# Nanobody substitutions against a bacterial DUF4160 protein

The target is a bacterial DUF4160 domain-containing protein, and the sequence used here may be just one domain of it.

Target sequence: MPKLFEYLGIIIMFYSNEHEPIHVHGKFQGMESKAELIIIDGKLVDILIKEVRGKRPLEPAKQKDFKEFVAAFSDQIIQRWIDYFVYHKSITCIHIEGRVKR

The site includes a largely hydrophobic helical stretch (I78, W81, I82, F85, V86 and Y87) and the strand residues I39 and I40. Loops contribute E18, E20, P21, I22, D41, G42 and H88.

The binder is a nanobody (VHH) with this starting sequence: QVQLVESGGGLVQAGGSLRLSCAASGFLDRFAFTGWYRQAPGKQRELVAAIIIGGIKSYADFVKGRFTISRGNAKNTVYLQMNSLSVEDTAVYYCATAKGLSPNADFLDYWGQGTQVTVSS

Predicted starting complex, target first:
Amino acid sequence: MPKLFEYLGIIIMFYSNEHEPIHVHGKFQGMESKAELIIIDGKLVDILIKEVRGKRPLEPAKQKDFKEFVAAFSDQIIQRWIDYFVYHKSITCIHIEGRVKR
Amino acid sequence: QVQLVESGGGLVQAGGSLRLSCAASGFLDRFAFTGWYRQAPGKQRELVAAIIIGGIKSYADFVKGRFTISRGNAKNTVYLQMNSLSVEDTAVYYCATAKGLSPNADFLDYWGQGTQVTVSS
């Protein structure tokens, strides 16, 4: 599955699952959490952090960093989801310098 | 399990408009993808417009601004409003749906039979 972003050492990437909400995984030093993007009427209304079966979740500080990034970059994540799953386009990983703004 | 029937195609002058309809035997709002594809003679089938999970709408670069995808109130119909048509829009238009999304090219579960759109100059 393609890497989307690298942010504060966290690798953000897609996993394919045909029956789940739009989601991304954040991976850091063998730990992993999932962010589900809850979208209603084409608008993001919530981000739910979930555990990944068989993986330790991100530690609290990294999980906060992960959720903040997903919130700040949600439009780009959604567009890249469409590009990858609907248009079958290649995805290039983007390294994000510094912290995202709230 | 879901049957899709397109209608609304026909012959139209360049610059004109058509509205395509896709009638489904079930509700479409639970599918991760419902969309319109087209295939012109000698070309590969290509995505025109889609409604994806959460109600997000997406349009191919070549049709954005001229075409609008929408759902009917009863959620068993999807429409494609096509304005400012040109001869390059001549194709068979297909309605298609998928229960889930996959990077594989054959992810679509159900297709309609197609409706011909012919744009004359």

Residues are numbered sequentially along each chain, with no antibody numbering scheme. All structures and binding effects here come from computation and have not been measured. Each variant makes one substitution in the parent sequence, meaning the best design up to that point.

## P103A

Binder P103, in CDR3, rests against target Y84 and F85, and its backbone hydrogen-bonds to H88. In terms of predicted binding, P103A is a large improvement over the starting design and is carried forward.

A103 makes a backbone-to-backbone hydrogen bond with target V86 and lies against V86 and Y87. Binder S102 gains a hydrogen bond to target H88, while binder F107 leaves H88 and binder Y59 loses its backbone hydrogen bond to Y87. Unlike proline, alanine has a backbone NH and no ring to restrict it, which probably lets the loop settle into a better position.

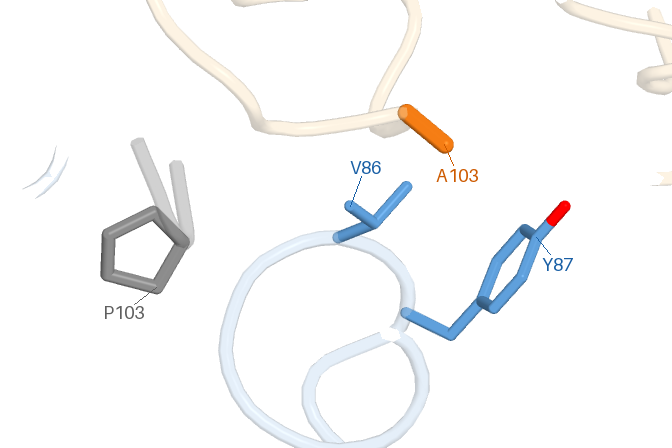
P103A with the old binder laid onto the new pose, showing the old side chain in gray, the new one in orange and target V86 and Y87 in blue. Each close-up shows one of several predicted models, with close polar atoms joined by dashes; a bond that most other predictions lack is treated as absent in the text.

## S58K

Binder S58, in CDR2, touches target Y87 and hydrogen-bonds to it. In the predictions, S58K appears to compromise binding severely, so serine stays.

The variant cannot be placed reliably on the target, leaving its contacts unknown. A long, charged lysine may be hard to accommodate beside this hydrophobic surface.

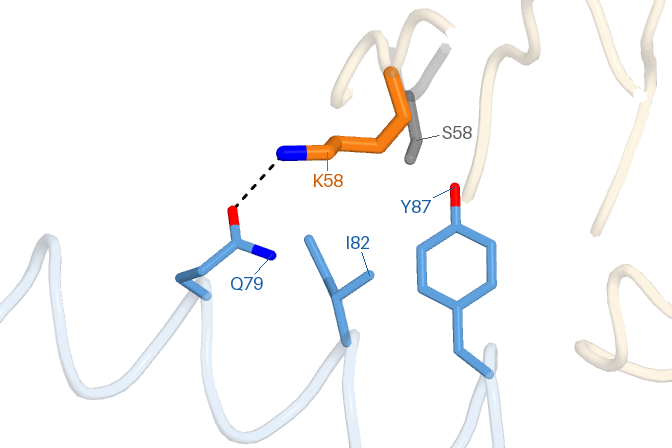
S58K with target Q79, I82 and Y87.

## S102R

Binder S102, in CDR3, hydrogen-bonds to target H88. The S102R variant is predicted to be a far worse binder than the parent sequence and is dropped.

R102 reaches target E18 and forms a salt bridge, but binder A103 loses its hydrogen bond to V86 and its packing against V86 and Y87. Contacts from the starting design return: binder A103, Y59 and F107 meet target Y84, Y87 and H88, respectively. The loop seems to slip back toward its earlier arrangement, at a cost the salt bridge does not cover.

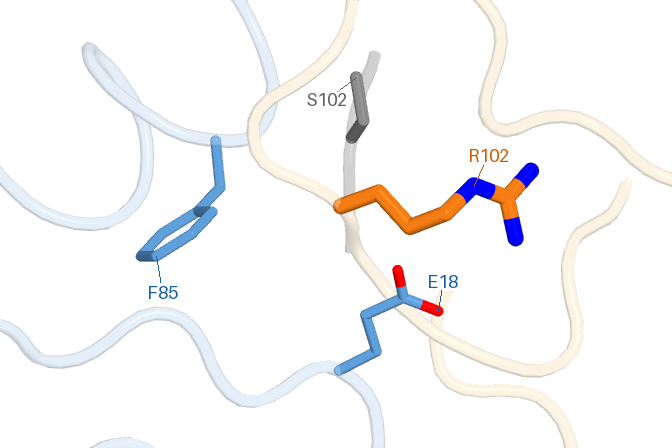
S102R with target E18 and F85, the old binder laid onto the new pose.

## S58W

Tryptophan replaces the CDR2 serine that hydrogen-bonds to target Y87. For computed binding, S58W is a large step backward from the parent sequence and is not kept.

No dependable pose emerges. Aromatic rings can stack on tyrosine, but the indole is probably too bulky for the available space.

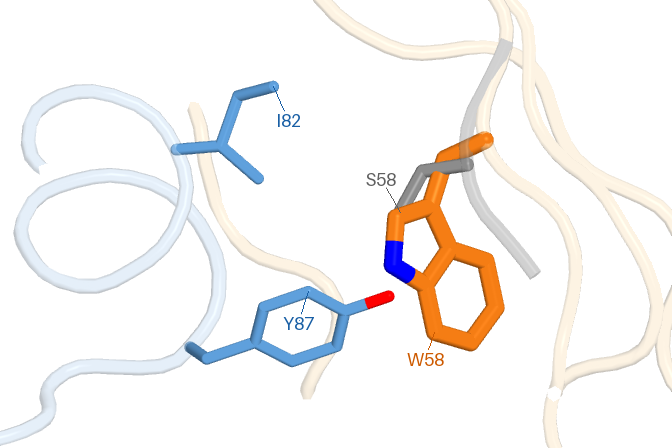
S58W with target I82 and Y87.

## G100R

Binder G100, in CDR3, has no consistent contact with the target. In the models, G100R appears to weaken binding, and glycine is retained.

R100 lies against target E18, and no other contacts change, so the contacts do not explain the loss. The loop may depend on the backbone freedom of glycine.

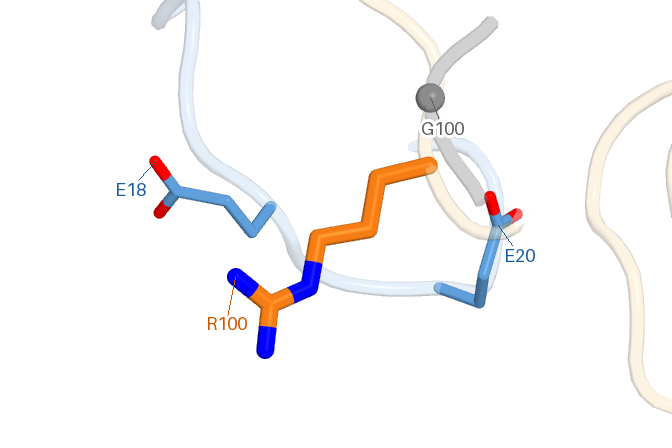
G100R with target E18 and E20, the old binder laid onto the new pose.

## S102T

S102T adds a methyl group to the CDR3 serine that hydrogen-bonds to target H88. The variant is expected to bind less well than the parent sequence and is set aside.

T102 still makes that hydrogen bond, so the bond alone does not account for the advantage of serine. The branched side chain of threonine may crowd the loop or bias its backbone.

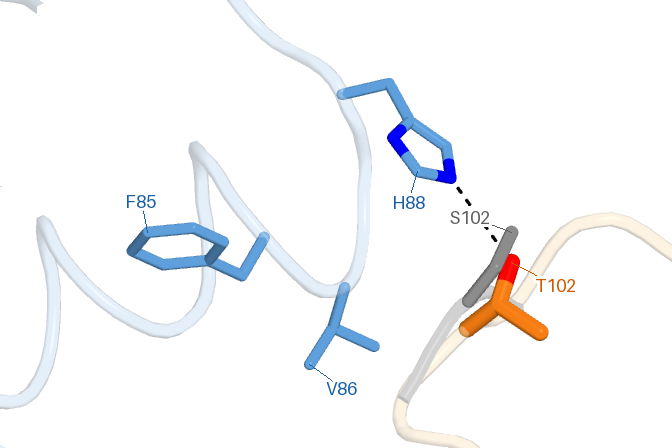
S102T with target F85, V86 and H88.

## S58Y

Tyrosine takes the place of binder S58, the CDR2 hydrogen-bond partner of target Y87. In terms of predicted binding, S58Y is a major setback, and the parent sequence stands.

The modelled complex is too uncertain to assign contacts. Tyrosine keeps a hydroxyl but carries it at the far end of a large ring, so size is again a likely problem.

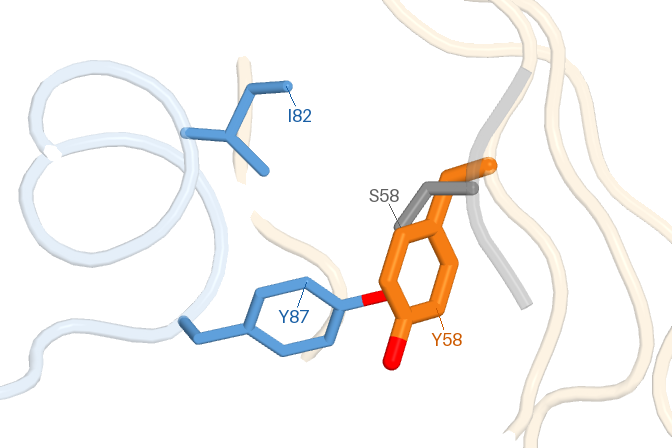
S58Y with target I82 and Y87.

## S102L

S102L puts a hydrophobic side chain in CDR3 where serine hydrogen-bonds to target H88. By computation, it appears to impair binding greatly, and it is discarded.

The variant has no trustworthy placement on the target. Leucine is larger than serine and its side chain cannot hydrogen-bond, and both differences may matter.

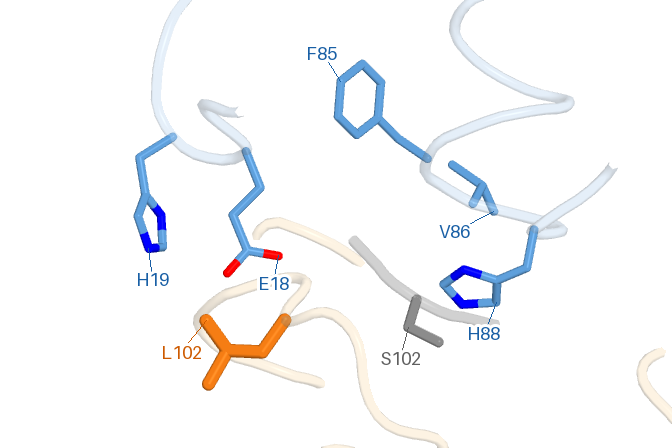
S102L laid onto the earlier design's pose, with target E18, H19, F85, V86 and H88.

## S102D

S102D swaps the same serine, the partner of target H88, for a short acidic residue. The variant is predicted to be a worse binder than the parent sequence, so serine remains.

D102 hydrogen-bonds to H88 and also packs against it, so the contacts offer no clear reason for the decline. Partly burying a carboxylate may cost more than this interaction returns.

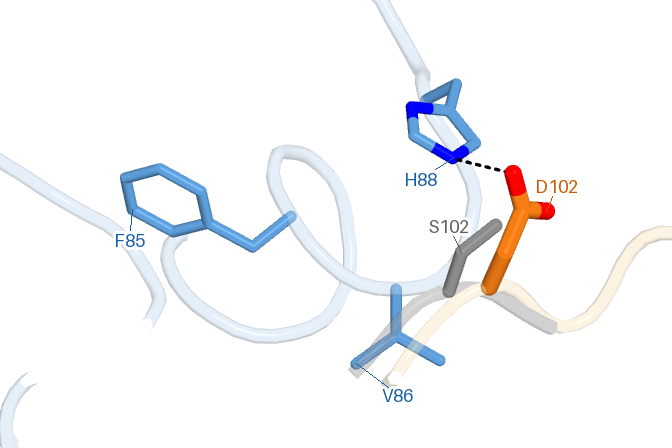
S102D with target F85, V86 and H88.

## L101P

In the parent sequence, binder L101 in CDR3 sits against target E18 and W81. For modelled binding, L101P is an improvement, and it joins P103A in the parent sequence.

P101 keeps both contacts and adds target F85. Proline rings often pack well on aromatic side chains such as W81 and F85, and the restricted backbone may also help hold CDR3 in its bound shape. The contrast with position 103 suggests that the value of proline depends on exactly where it sits in a loop.

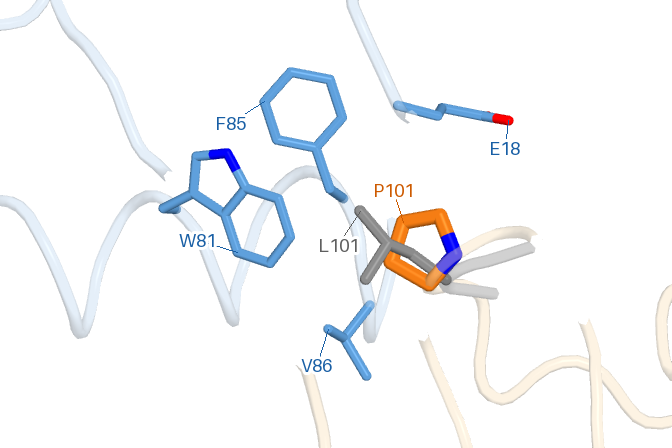
L101P with target E18, W81, F85 and V86.

## S58I

Binder S58 in CDR2 still hydrogen-bonds to target Y87 in the updated parent sequence. In the predictions, S58I appears to boost binding, and it is carried forward with L101P and P103A.

I58 gives up the hydrogen bond and packs against target I82. Elsewhere, binder S102 adds packing against target H88, while binder F33 and I52 lose contact with target V86. The serine hydroxyl is evidently dispensable. A compact aliphatic side chain probably suits this hydrophobic helix, whereas lysine, tryptophan and tyrosine extend too far.

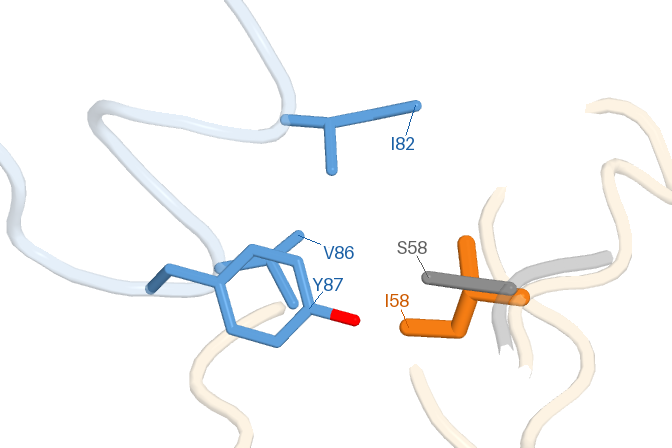
S58I with target I82, V86 and Y87.

## I56T

Binder I56, in CDR2, rests on the target strand residue I39. The I56T variant is computed to be a much poorer binder than the parent sequence and is not retained.

Its position on the target is unresolved. Threonine is branched like isoleucine but smaller and polar, which suggests that hydrophobic contact with I39 is an important anchor.

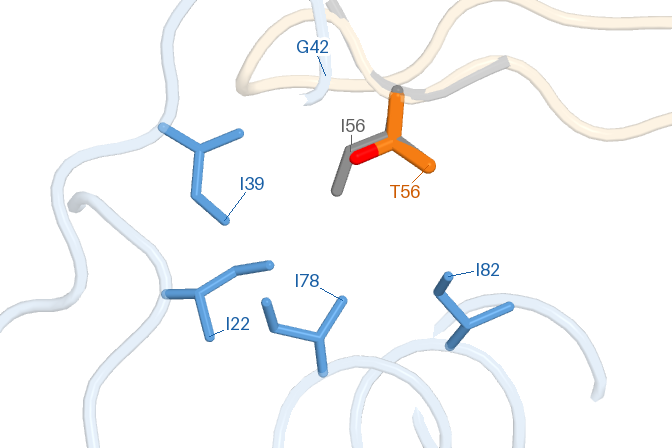
I56T laid onto the earlier design's pose, with target I22, I39, G42, I78 and I82.

## A103L

Binder A103, in CDR3, lies against target V86 and Y87 and shares a backbone hydrogen bond with V86. In terms of expected binding, A103L falls far below the parent sequence, so alanine stays.

The prediction yields no reliable complex. With the two backbones so close, there may be room for a methyl group but not for leucine.

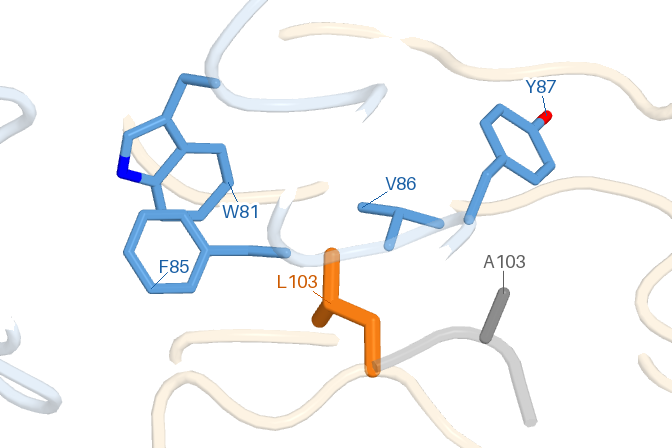
A103L with target W81, F85, V86 and Y87.

## S102M

Binder S102 in CDR3 now both hydrogen-bonds to target H88 and packs against it. In the models, S102M appears to weaken binding sharply, and it is dropped.

M102 only grazes target F85, V86 and H88, and the hydrogen bond is gone. At this position, threonine and aspartate keep the bond and lose less than arginine, leucine and methionine. That pattern points to a need for both small size and hydrogen bonding.

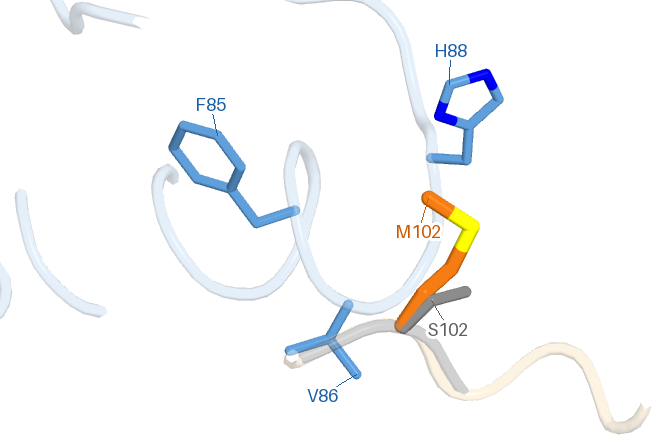
S102M with target F85, V86 and H88.

## A103F

A103F adds a phenyl ring to the CDR3 alanine that contacts target V86 and Y87. The variant is predicted to bind far less well than the parent sequence and is set aside.

The nanobody adopts a different pose, with F103 against target F5, F73, Q76 and I94. The ring probably cannot fit where alanine sits, so these new contacts more likely reflect displacement than a useful addition to the interface.

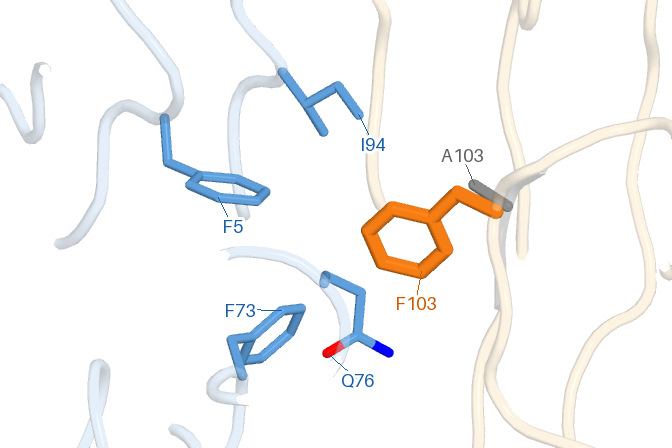
A103F with target F5, F73, Q76 and I94, the old binder laid onto the new pose.

## N104D

Binder N104, in CDR3, makes only glancing contact with target V86 and H88. For predicted binding, N104D is neither a clear gain nor a clear loss, and the parent sequence keeps asparagine.

D104 brushes the same two residues just as lightly. The position probably lies far enough toward the rim to tolerate a negative charge on a side chain of similar size.

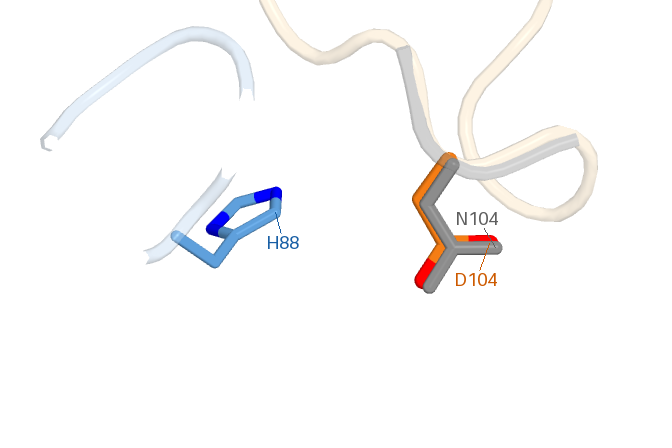
N104D with target H88.

## Y59F

Binder Y59, in CDR2, has only marginal contact with target Y87 in the parent sequence. By computation, Y59F appears to be about neutral, and tyrosine is retained.

F59 has the same faint contact with Y87, which suggests that the hydroxyl of binder Y59 contributes little to the interface.

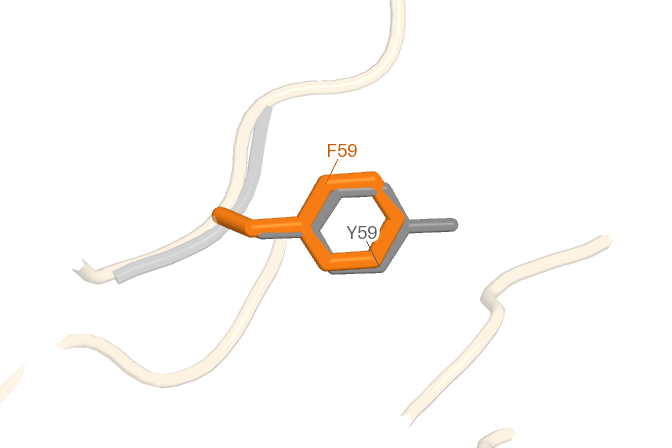
Y59F, with no target residue close enough to be drawn.

## S58I, L101P and P103A together

The best design overall carries S58I, L101P and P103A. It is predicted to bind far better than the starting design, and its interface is modelled with confidence.

Final sequence: QVQLVESGGGLVQAGGSLRLSCAASGFLDRFAFTGWYRQAPGKQRELVAAIIIGGIKIYADFVKGRFTISRGNAKNTVYLQMNSLSVEDTAVYYCATAKGPSANADFLDYWGQGTQVTVSS

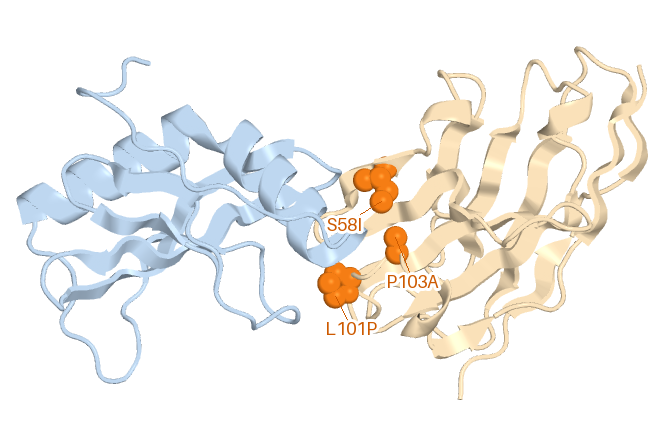
The whole final complex, with the target in pale blue, the binder in pale orange and the side chains changed by S58I, L101P and P103A as orange spheres.

The predictions favor a binder that covers the hydrophobic helix and strand with aliphatic side chains. In CDR2, I52 and I58 meet target I82, I56 meets I39, and I53 lies against E20, I22 and W81. Binder G54 makes backbone hydrogen bonds with target D41 and G42, and framework L47 contacts target Y87. Of these binder positions, only 56 and 58 are varied here, and isoleucine is the best residue tried at both.

In CDR3, the predictions favor small residues that let the loop lie close to the end of the helix. Glycine is preferred to arginine at 100, and proline at 101 fits against target E18, W81 and F85. Serine at 102 hydrogen-bonds to target H88, and alanine at 103 pairs its backbone with that of target V86. The peripheral binder positions 59 and 104 each tolerate a conservative substitution without benefit.

The models disfavor long or aromatic side chains at 58, polar threonine at 56, every tested replacement for serine at 102, and proline or bulky residues at 103. Reaching target E18 with an arginine at 100 or 102 also lowers predicted binding, so an added contact is best weighed against the fit of the whole loop.